Q: Which surface does this nanobody cover on its target, a stress-response A/B barrel domain-containing protein from the Bacteroidota/Chlorobiota group?

Target: MKIRYLLFLGVIFLSACQSPQQEPAPSDAEATVGLLQHNVYFYLNEDVTEDQIADFEAGLEKLMSIEEIHSYQLGVPGSTEEREVTDHSFGYSIFSWFKTMEDYEIYAEHPTHLEFIDEYSSLWADVKVYDSEVISASE

Starting nanobody: QVQLQESGGGLVQAGGSLRLSCVASGRTFSDDVMVWFRQAPGKERKFVAAIGNVGIYYAESVKGRFTISRDNAKNTVHLQMNSLKPEDTAVYYCHSFHYSTYEHYWGKGTQVTVSS

Here is the predicted structure of the unmutated complex.
Amino acid sequence: MKIRYLLFLGVIFLSACQSPQQEPAPSDAEATVGLLQHNVYFYLNEDVTEDQIADFEAGLEKLMSIEEIHSYQLGVPGSTEEREVTDHSFGYSIFSWFKTMEDYEIYAEHPTHLEFIDEYSSLWADVKVYDSEVISASE
Amino acid sequence: QVQLQESGGGLVQAGGSLRLSCVASGRTFSDDVMVWFRQAPGKERKFVAAIGNVGIYYAESVKGRFTISRDNAKNTVHLQMNSLKPEDTAVYYCHSFHYSTYEHYWGKGTQVTVSS
């Protein structure tokens, strides 16, 4: 009984060290390689109110609920130093990833996206979009 | 000059049918999402149906009763509305959305009135 428990602990540790040869799940960075990265910057009108901004942010959260979006990040201008090459003048950014072009096309046509445009497009002066295929990523 | 012109609205009794048409001009719309919205008196405008490159979409309140279709050669989108209810009473707007430019255009609307 006593030797059996000690041998089981030793065997379990040795078996654990030797037995699990399953490859780990890809990291979040590796899972994005090959995906479409869809980066959007919204430039709001100068006259938007705080209530309109709150509504717009809620609208963005609803927009990001679309199932075809693999993953997303919603952001505001960062607190980095003002530089000539740095644009802090946008109001919100959305970085989103899509597994396929079909998922992206469904997103673009999705009723939630169409309603977002109808309800909120009067709040922005401009939109900049940068689409990239992810070819490399780090942990 | 981009224009969207709706037609086919009118007065109909509940249970009846109407077919709306929207003719687009000023450019080709074959790559656009063509959309129907409606606005009841005193209400916000609401999505009804859309037809794009990869899909056809309906609001839950109209699924099974309304059918959207398009004829790209004629720059026309249609909304076949069957089993109409008083709740369907609204101004119906044709809308085009150009996802490549984020530009959108609206028609002037056509009135649909469903009497009980």

A: It covers a mostly helical stretch where the target's acidic E105, E109, E115 and D118 surround the nonpolar P111, L114 and I117. All three CDR loops and part of the framework touch it. Numbering runs sequentially along each chain, without an antibody scheme. The structures and the changes in binding are all computed, with no measurement to confirm them.

Q: The first round makes V33A in the binder's CDR1. What happens?

A: It is predicted to destabilize the complex. Valine rests against the target's E109 and L114, whereas alanine only grazes L114, probably leaving a gap. The starting design stays.

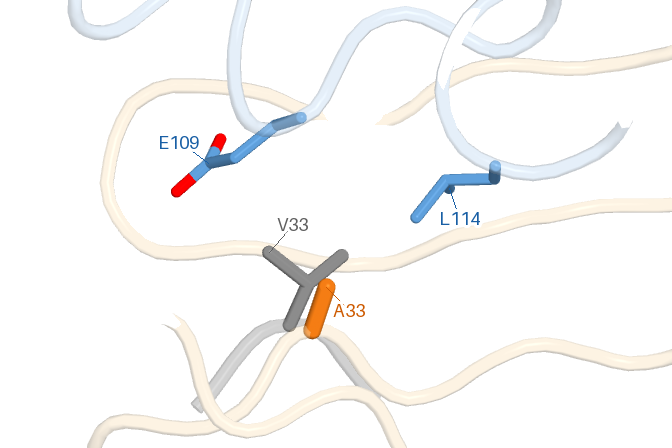
V33A beside target E109 and L114, with the old side chain gray, the new one orange and target residues blue. Throughout, dashed lines are the polar contacts of just the one model drawn; the text goes by what most predictions agree on, which may be fewer bonds.

Q: What about H104Q in CDR3?

A: Predicted binding is stronger, and this becomes the best design so far. Like histidine, glutamine lies against target I117 and hydrogen-bonds to target S121, while binder Y102 loses its hydrogen bond to target H113. These contacts don't account for the gain.

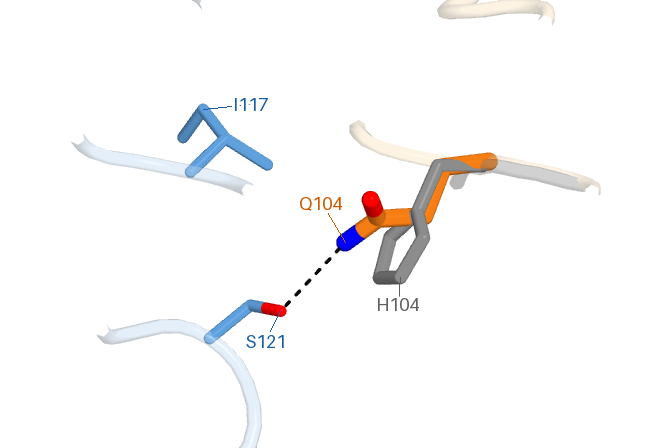
H104Q with target I117 and S121.

Q: Keeping Q104, what does G52N do in CDR2?

A: It brings a large predicted loss and is dropped. Glycine just brushes target E109, and with asparagine the binder cannot be placed reliably. The loop may have no room for a side chain here.

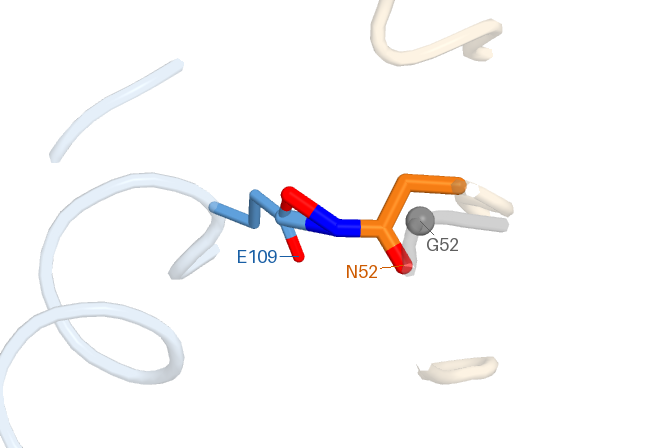
G52N near target E109.

Q: And G55L, in the same loop?

A: This is expected to be a much weaker binder, so glycine stays. The G55 backbone hydrogen-bonds to target E109, but the leucine variant yields no trustworthy arrangement. Glycine can adopt backbone angles that strain other residues, and this turn may need them.

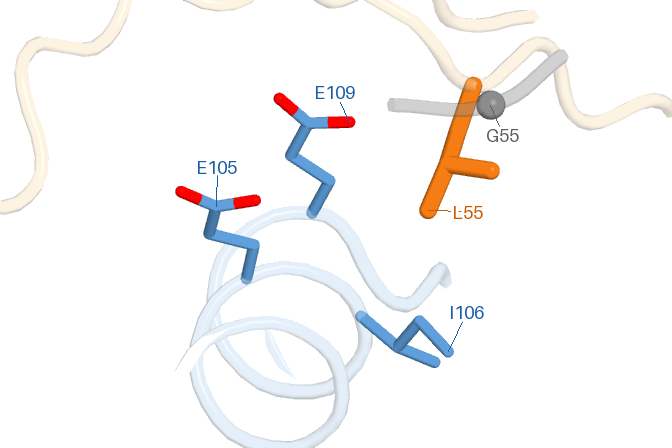
G55L with target E105, I106 and E109.

Q: How does Y102N fare in CDR3?

A: Predicted binding is about the same, and the mutation is not kept. Tyrosine lies against the target's I117, W124 and V127, while asparagine makes no lasting contact. Binder Y99 also loses hydrogen bonds to target H38 and Y104 and its contact with target H113. These interactions apparently add little overall.

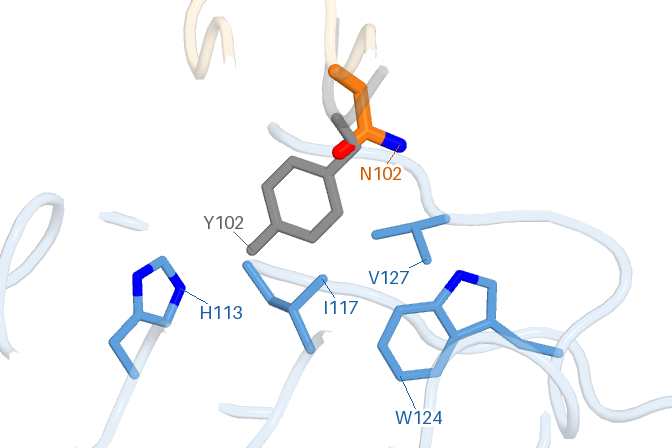
Y102N with target H113, I117, W124 and V127.

Q: What about Y99E, also in CDR3?

A: There is no clear predicted gain or loss, so tyrosine remains. Of tyrosine's target partners, H38, Y104, A108 and H113, glutamate keeps only A108, and it sits near the like-charged E109. Binder Y102 regains its hydrogen bond to target H113, which may compensate.

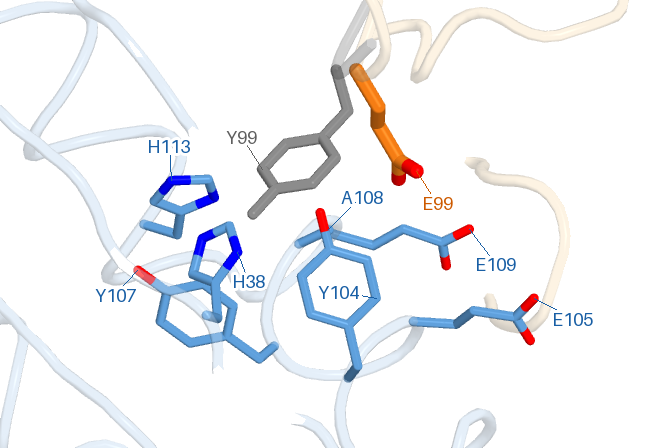
Y99E among target H38, Y104, A108, E109 and H113.

Q: Suppose Y99W and Y102H come together.

A: Predicted binding holds level, and neither is adopted. Tryptophan spreads over the target's H38, Y104, Y107, A108 and H113 and hydrogen-bonds to Y104. Histidine loses the contacts of binder Y102, and binder V33 leaves target L114. The effects may cancel, or each may be small.

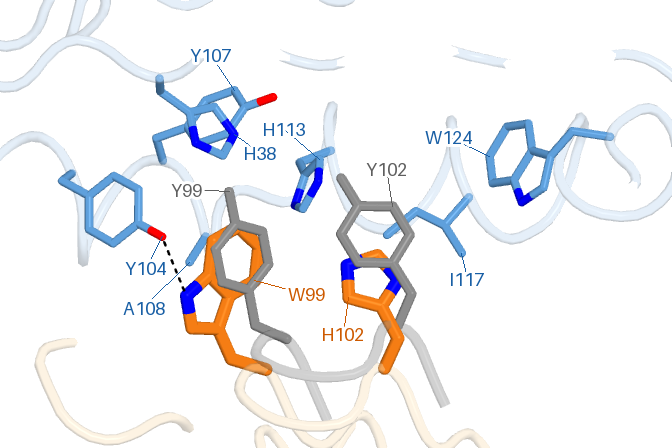
Y99W and Y102H with target H38, Y104, Y107, H113, I117 and W124.

Q: And Y99W paired with V35L in CDR1?

A: The complex is predicted to be about as stable, so the pair is set aside. Leucine touches target L114 as valine does, but the binder shifts, and tryptophan now meets target A108 and E109. Binder Y57 picks up target H110, while binder F37, F47 and F97 lose target D118, E115 and H113, respectively.

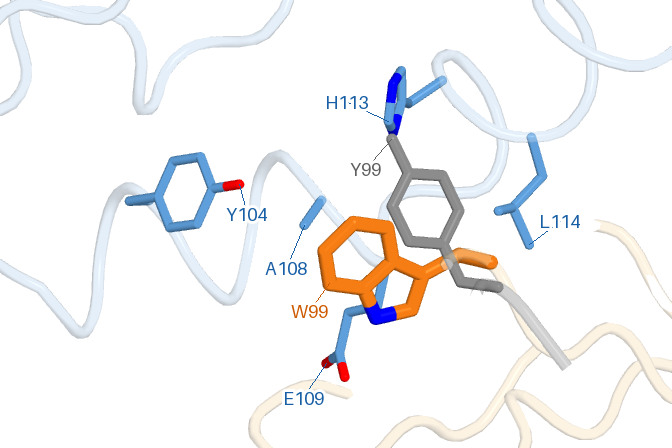
Y99W with target Y104, A108, E109, H113 and L114, the old binder overlaid on the new pose.

Q: What does Y57I do in CDR2?

A: It is predicted to destabilize the complex greatly and is discarded. Tyrosine covers target E109 and P111 and hydrogen-bonds to E109. Isoleucine, lacking the ring and hydroxyl, keeps only P111. Among other changes, binder G55 loses its backbone bond to E109, so a loosened grip on that glutamate is the likely cause.

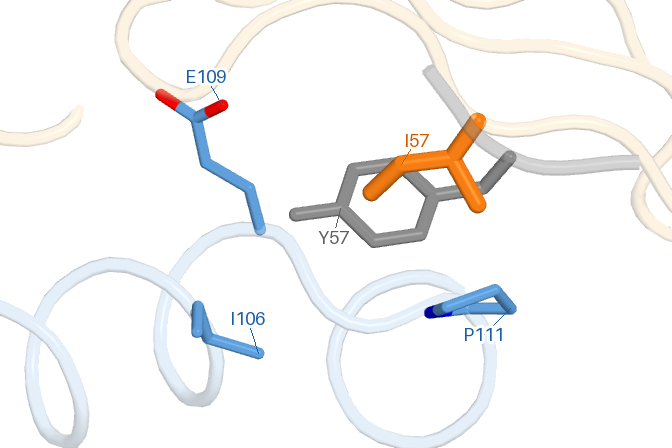
Y57I with target I106, E109 and P111.

Q: How about G52H with Y102N?

A: Predicted binding is far weaker, and both are dropped. No dependable complex emerges, so the new contacts cannot be read. Since Y102N alone is neutral, suspicion falls on G52H, in line with the effect of asparagine there.

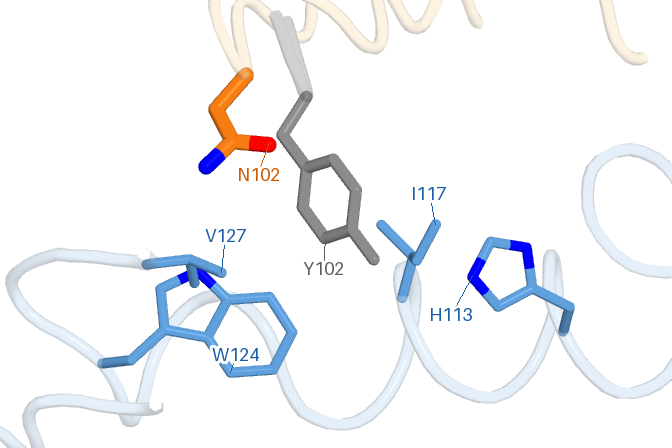
Y102N with target H113, I117, W124 and V127.

Q: What comes of H98N in CDR3?

A: A predicted gain, so N98 joins Q104 in the best design so far. Neither histidine nor asparagine steadily touches the target, and neighboring binder Y99 loses its links to target H38, Y104 and H113. The contacts offer no explanation, though the loop's shape may change.

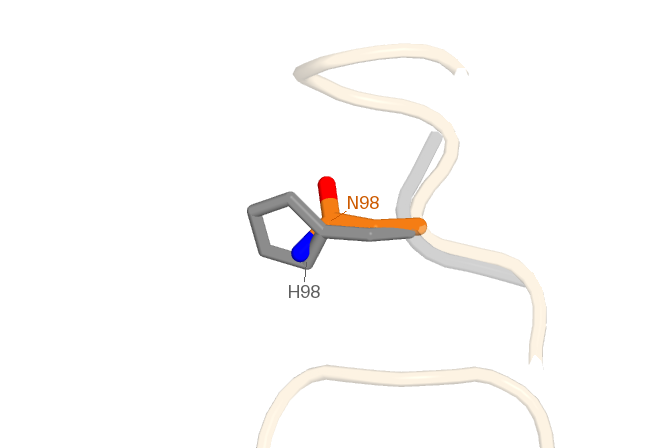
H98N, with no target residue close enough to draw.

Q: On that design, what do N53K in CDR2 and Y102D in CDR3 do?

A: Together they are predicted to stabilize the complex, and both carry forward. Lysine keeps the backbone bond to target E109 and adds a salt bridge to target E105, while aspartate gives up tyrosine's contacts. Binder Y99 gains contact with E105 and a hydrogen bond to E109, but binder V33 and Q104 let go of target L114 and S121, respectively. A positive charge suits this acidic patch, yet neither mutation can be credited alone.

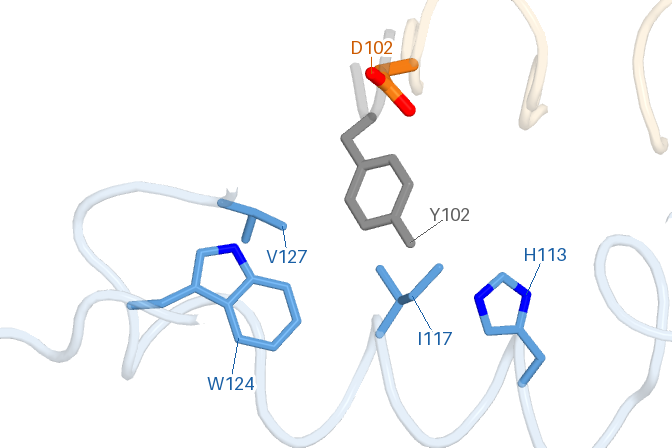
Y102D with target H113, I117, W124 and V127.

Q: What happens with V33R in CDR1?

A: The predicted loss is large, so valine stays. Valine sits against target E109, and with arginine no reliable docking is found. Despite its complementary charge, arginine is probably too long for the space.

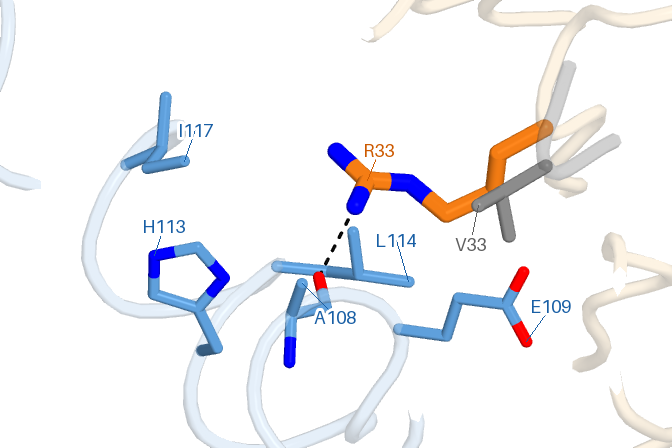
V33R with target A108, E109, H113, L114 and I117.

Q: And K53R in CDR2?

A: Predicted binding is essentially unchanged, and lysine is retained. Arginine keeps the backbone bond to target E109 without the salt bridge to target E105. That suggests the bridge itself is dispensable, though the positive charge may still help.

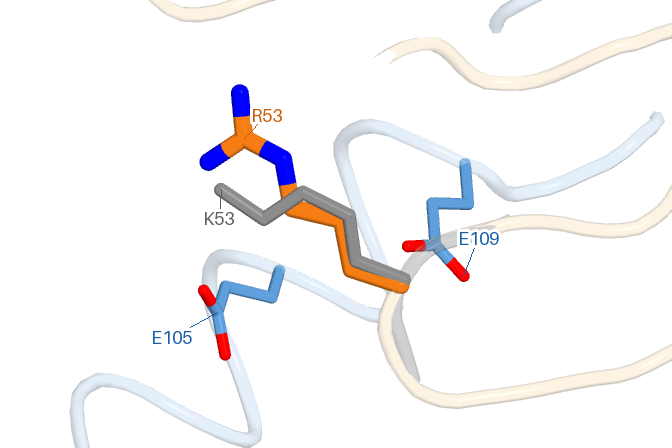
K53R with target E105 and E109.

Q: What about T28D in CDR1?

A: It is predicted to make little difference and is not kept. Neither residue holds a contact with the target, so the added charge is presumably too distant to matter.

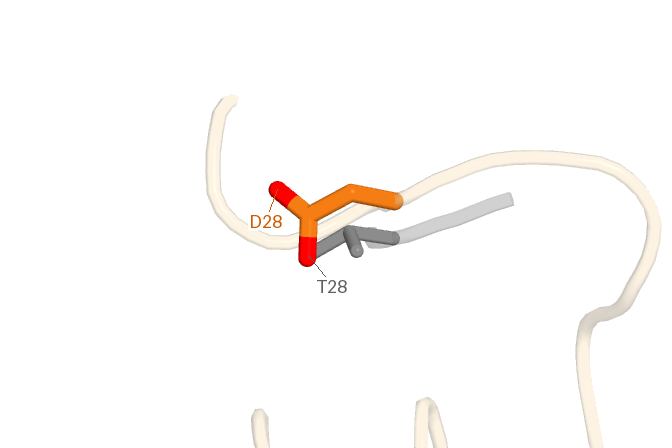
T28D, with no target residue within drawing range.

Q: How do V54K in CDR2 and Y99M in CDR3 fare together?

A: The result is expected to be a far weaker binder, so neither stays. Lysine retains valine's contacts with target E105, I106 and E109 and forms a salt bridge to E105, but binder K53 loses its own. Methionine touches target E105 and A108 but lacks tyrosine's contact and hydrogen bond with E109. Binder F47 and F97 also lose target L114 and H113, respectively. The adjacent lysines may compete, but the two mutations cannot be separated.

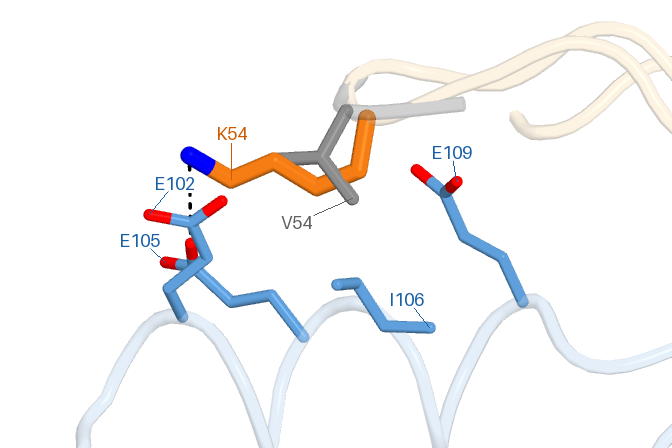
V54K with target E102, E105, I106 and E109.

Q: What does F97V do in CDR3?

A: Predicted binding is weaker, and phenylalanine stays. Its ring spans the target's H113, L114 and I117, whereas valine hardly reaches L114. Binder Y99 trades bonds and contacts at target E105 and E109 for new ones at A108 and H113, and the binder's K53 salt bridge disappears. Valine probably leaves the nonpolar patch underfilled.

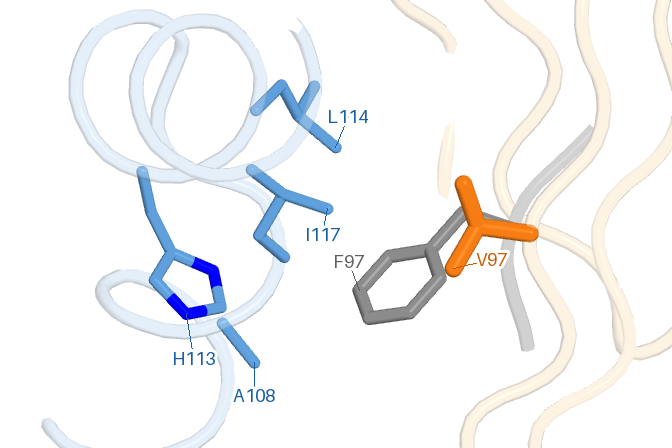
F97V with target A108, H113, L114 and I117.

Q: Which design is best overall?

A: The one carrying N53K, H98N, Y102D and H104Q. It is expected to be a much stronger binder than the start, and its interface is modelled with confidence.

Final nanobody: QVQLQESGGGLVQAGGSLRLSCVASGRTFSDDVMVWFRQAPGKERKFVAAIGKVGIYYAESVKGRFTISRDNAKNTVHLQMNSLKPEDTAVYYCHSFNYSTDEQYWGKGTQVTVSS

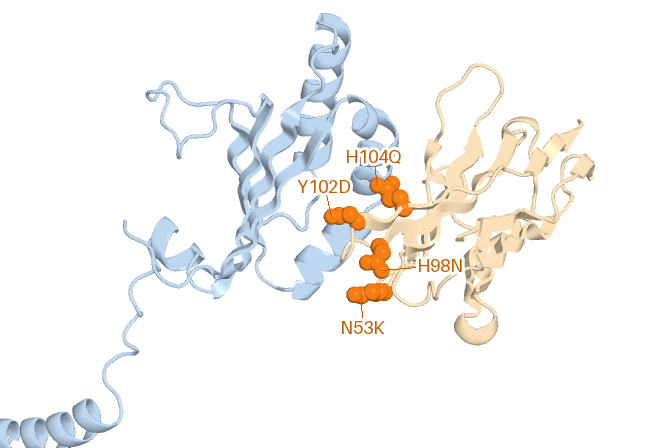
The final complex, with the target pale blue, the binder pale orange and the side chains that differ from the start as orange spheres.

Q: So what does this target want from a binder?

A: The predictions favor surrounding target E109 with hydrogen bonds, from the binder's backbone at positions 53 to 55 and from Y57. They favor a large ring at binder position 97 over target H113, L114 and I117, and a compact valine at 33. Binder V35, F37 and F47 also cover target L114, while binder R45 pairs with target D118, though these contacts are not tested individually.

In the binder's CDR3, the predictions prefer asparagine at 98 and glutamine at 104 to histidine, for unclear reasons. Lysine or arginine suits position 53 alongside D102, and positions 99 and 102 tolerate some variety.

They disfavor replacing binder G52 or G55 with bulkier residues, removing the rings at 57 or 97, and shrinking or greatly enlarging V33. Acidic as this surface is, positive charge is no general remedy, since both V33R and the V54K and Y99M pair bring large predicted losses.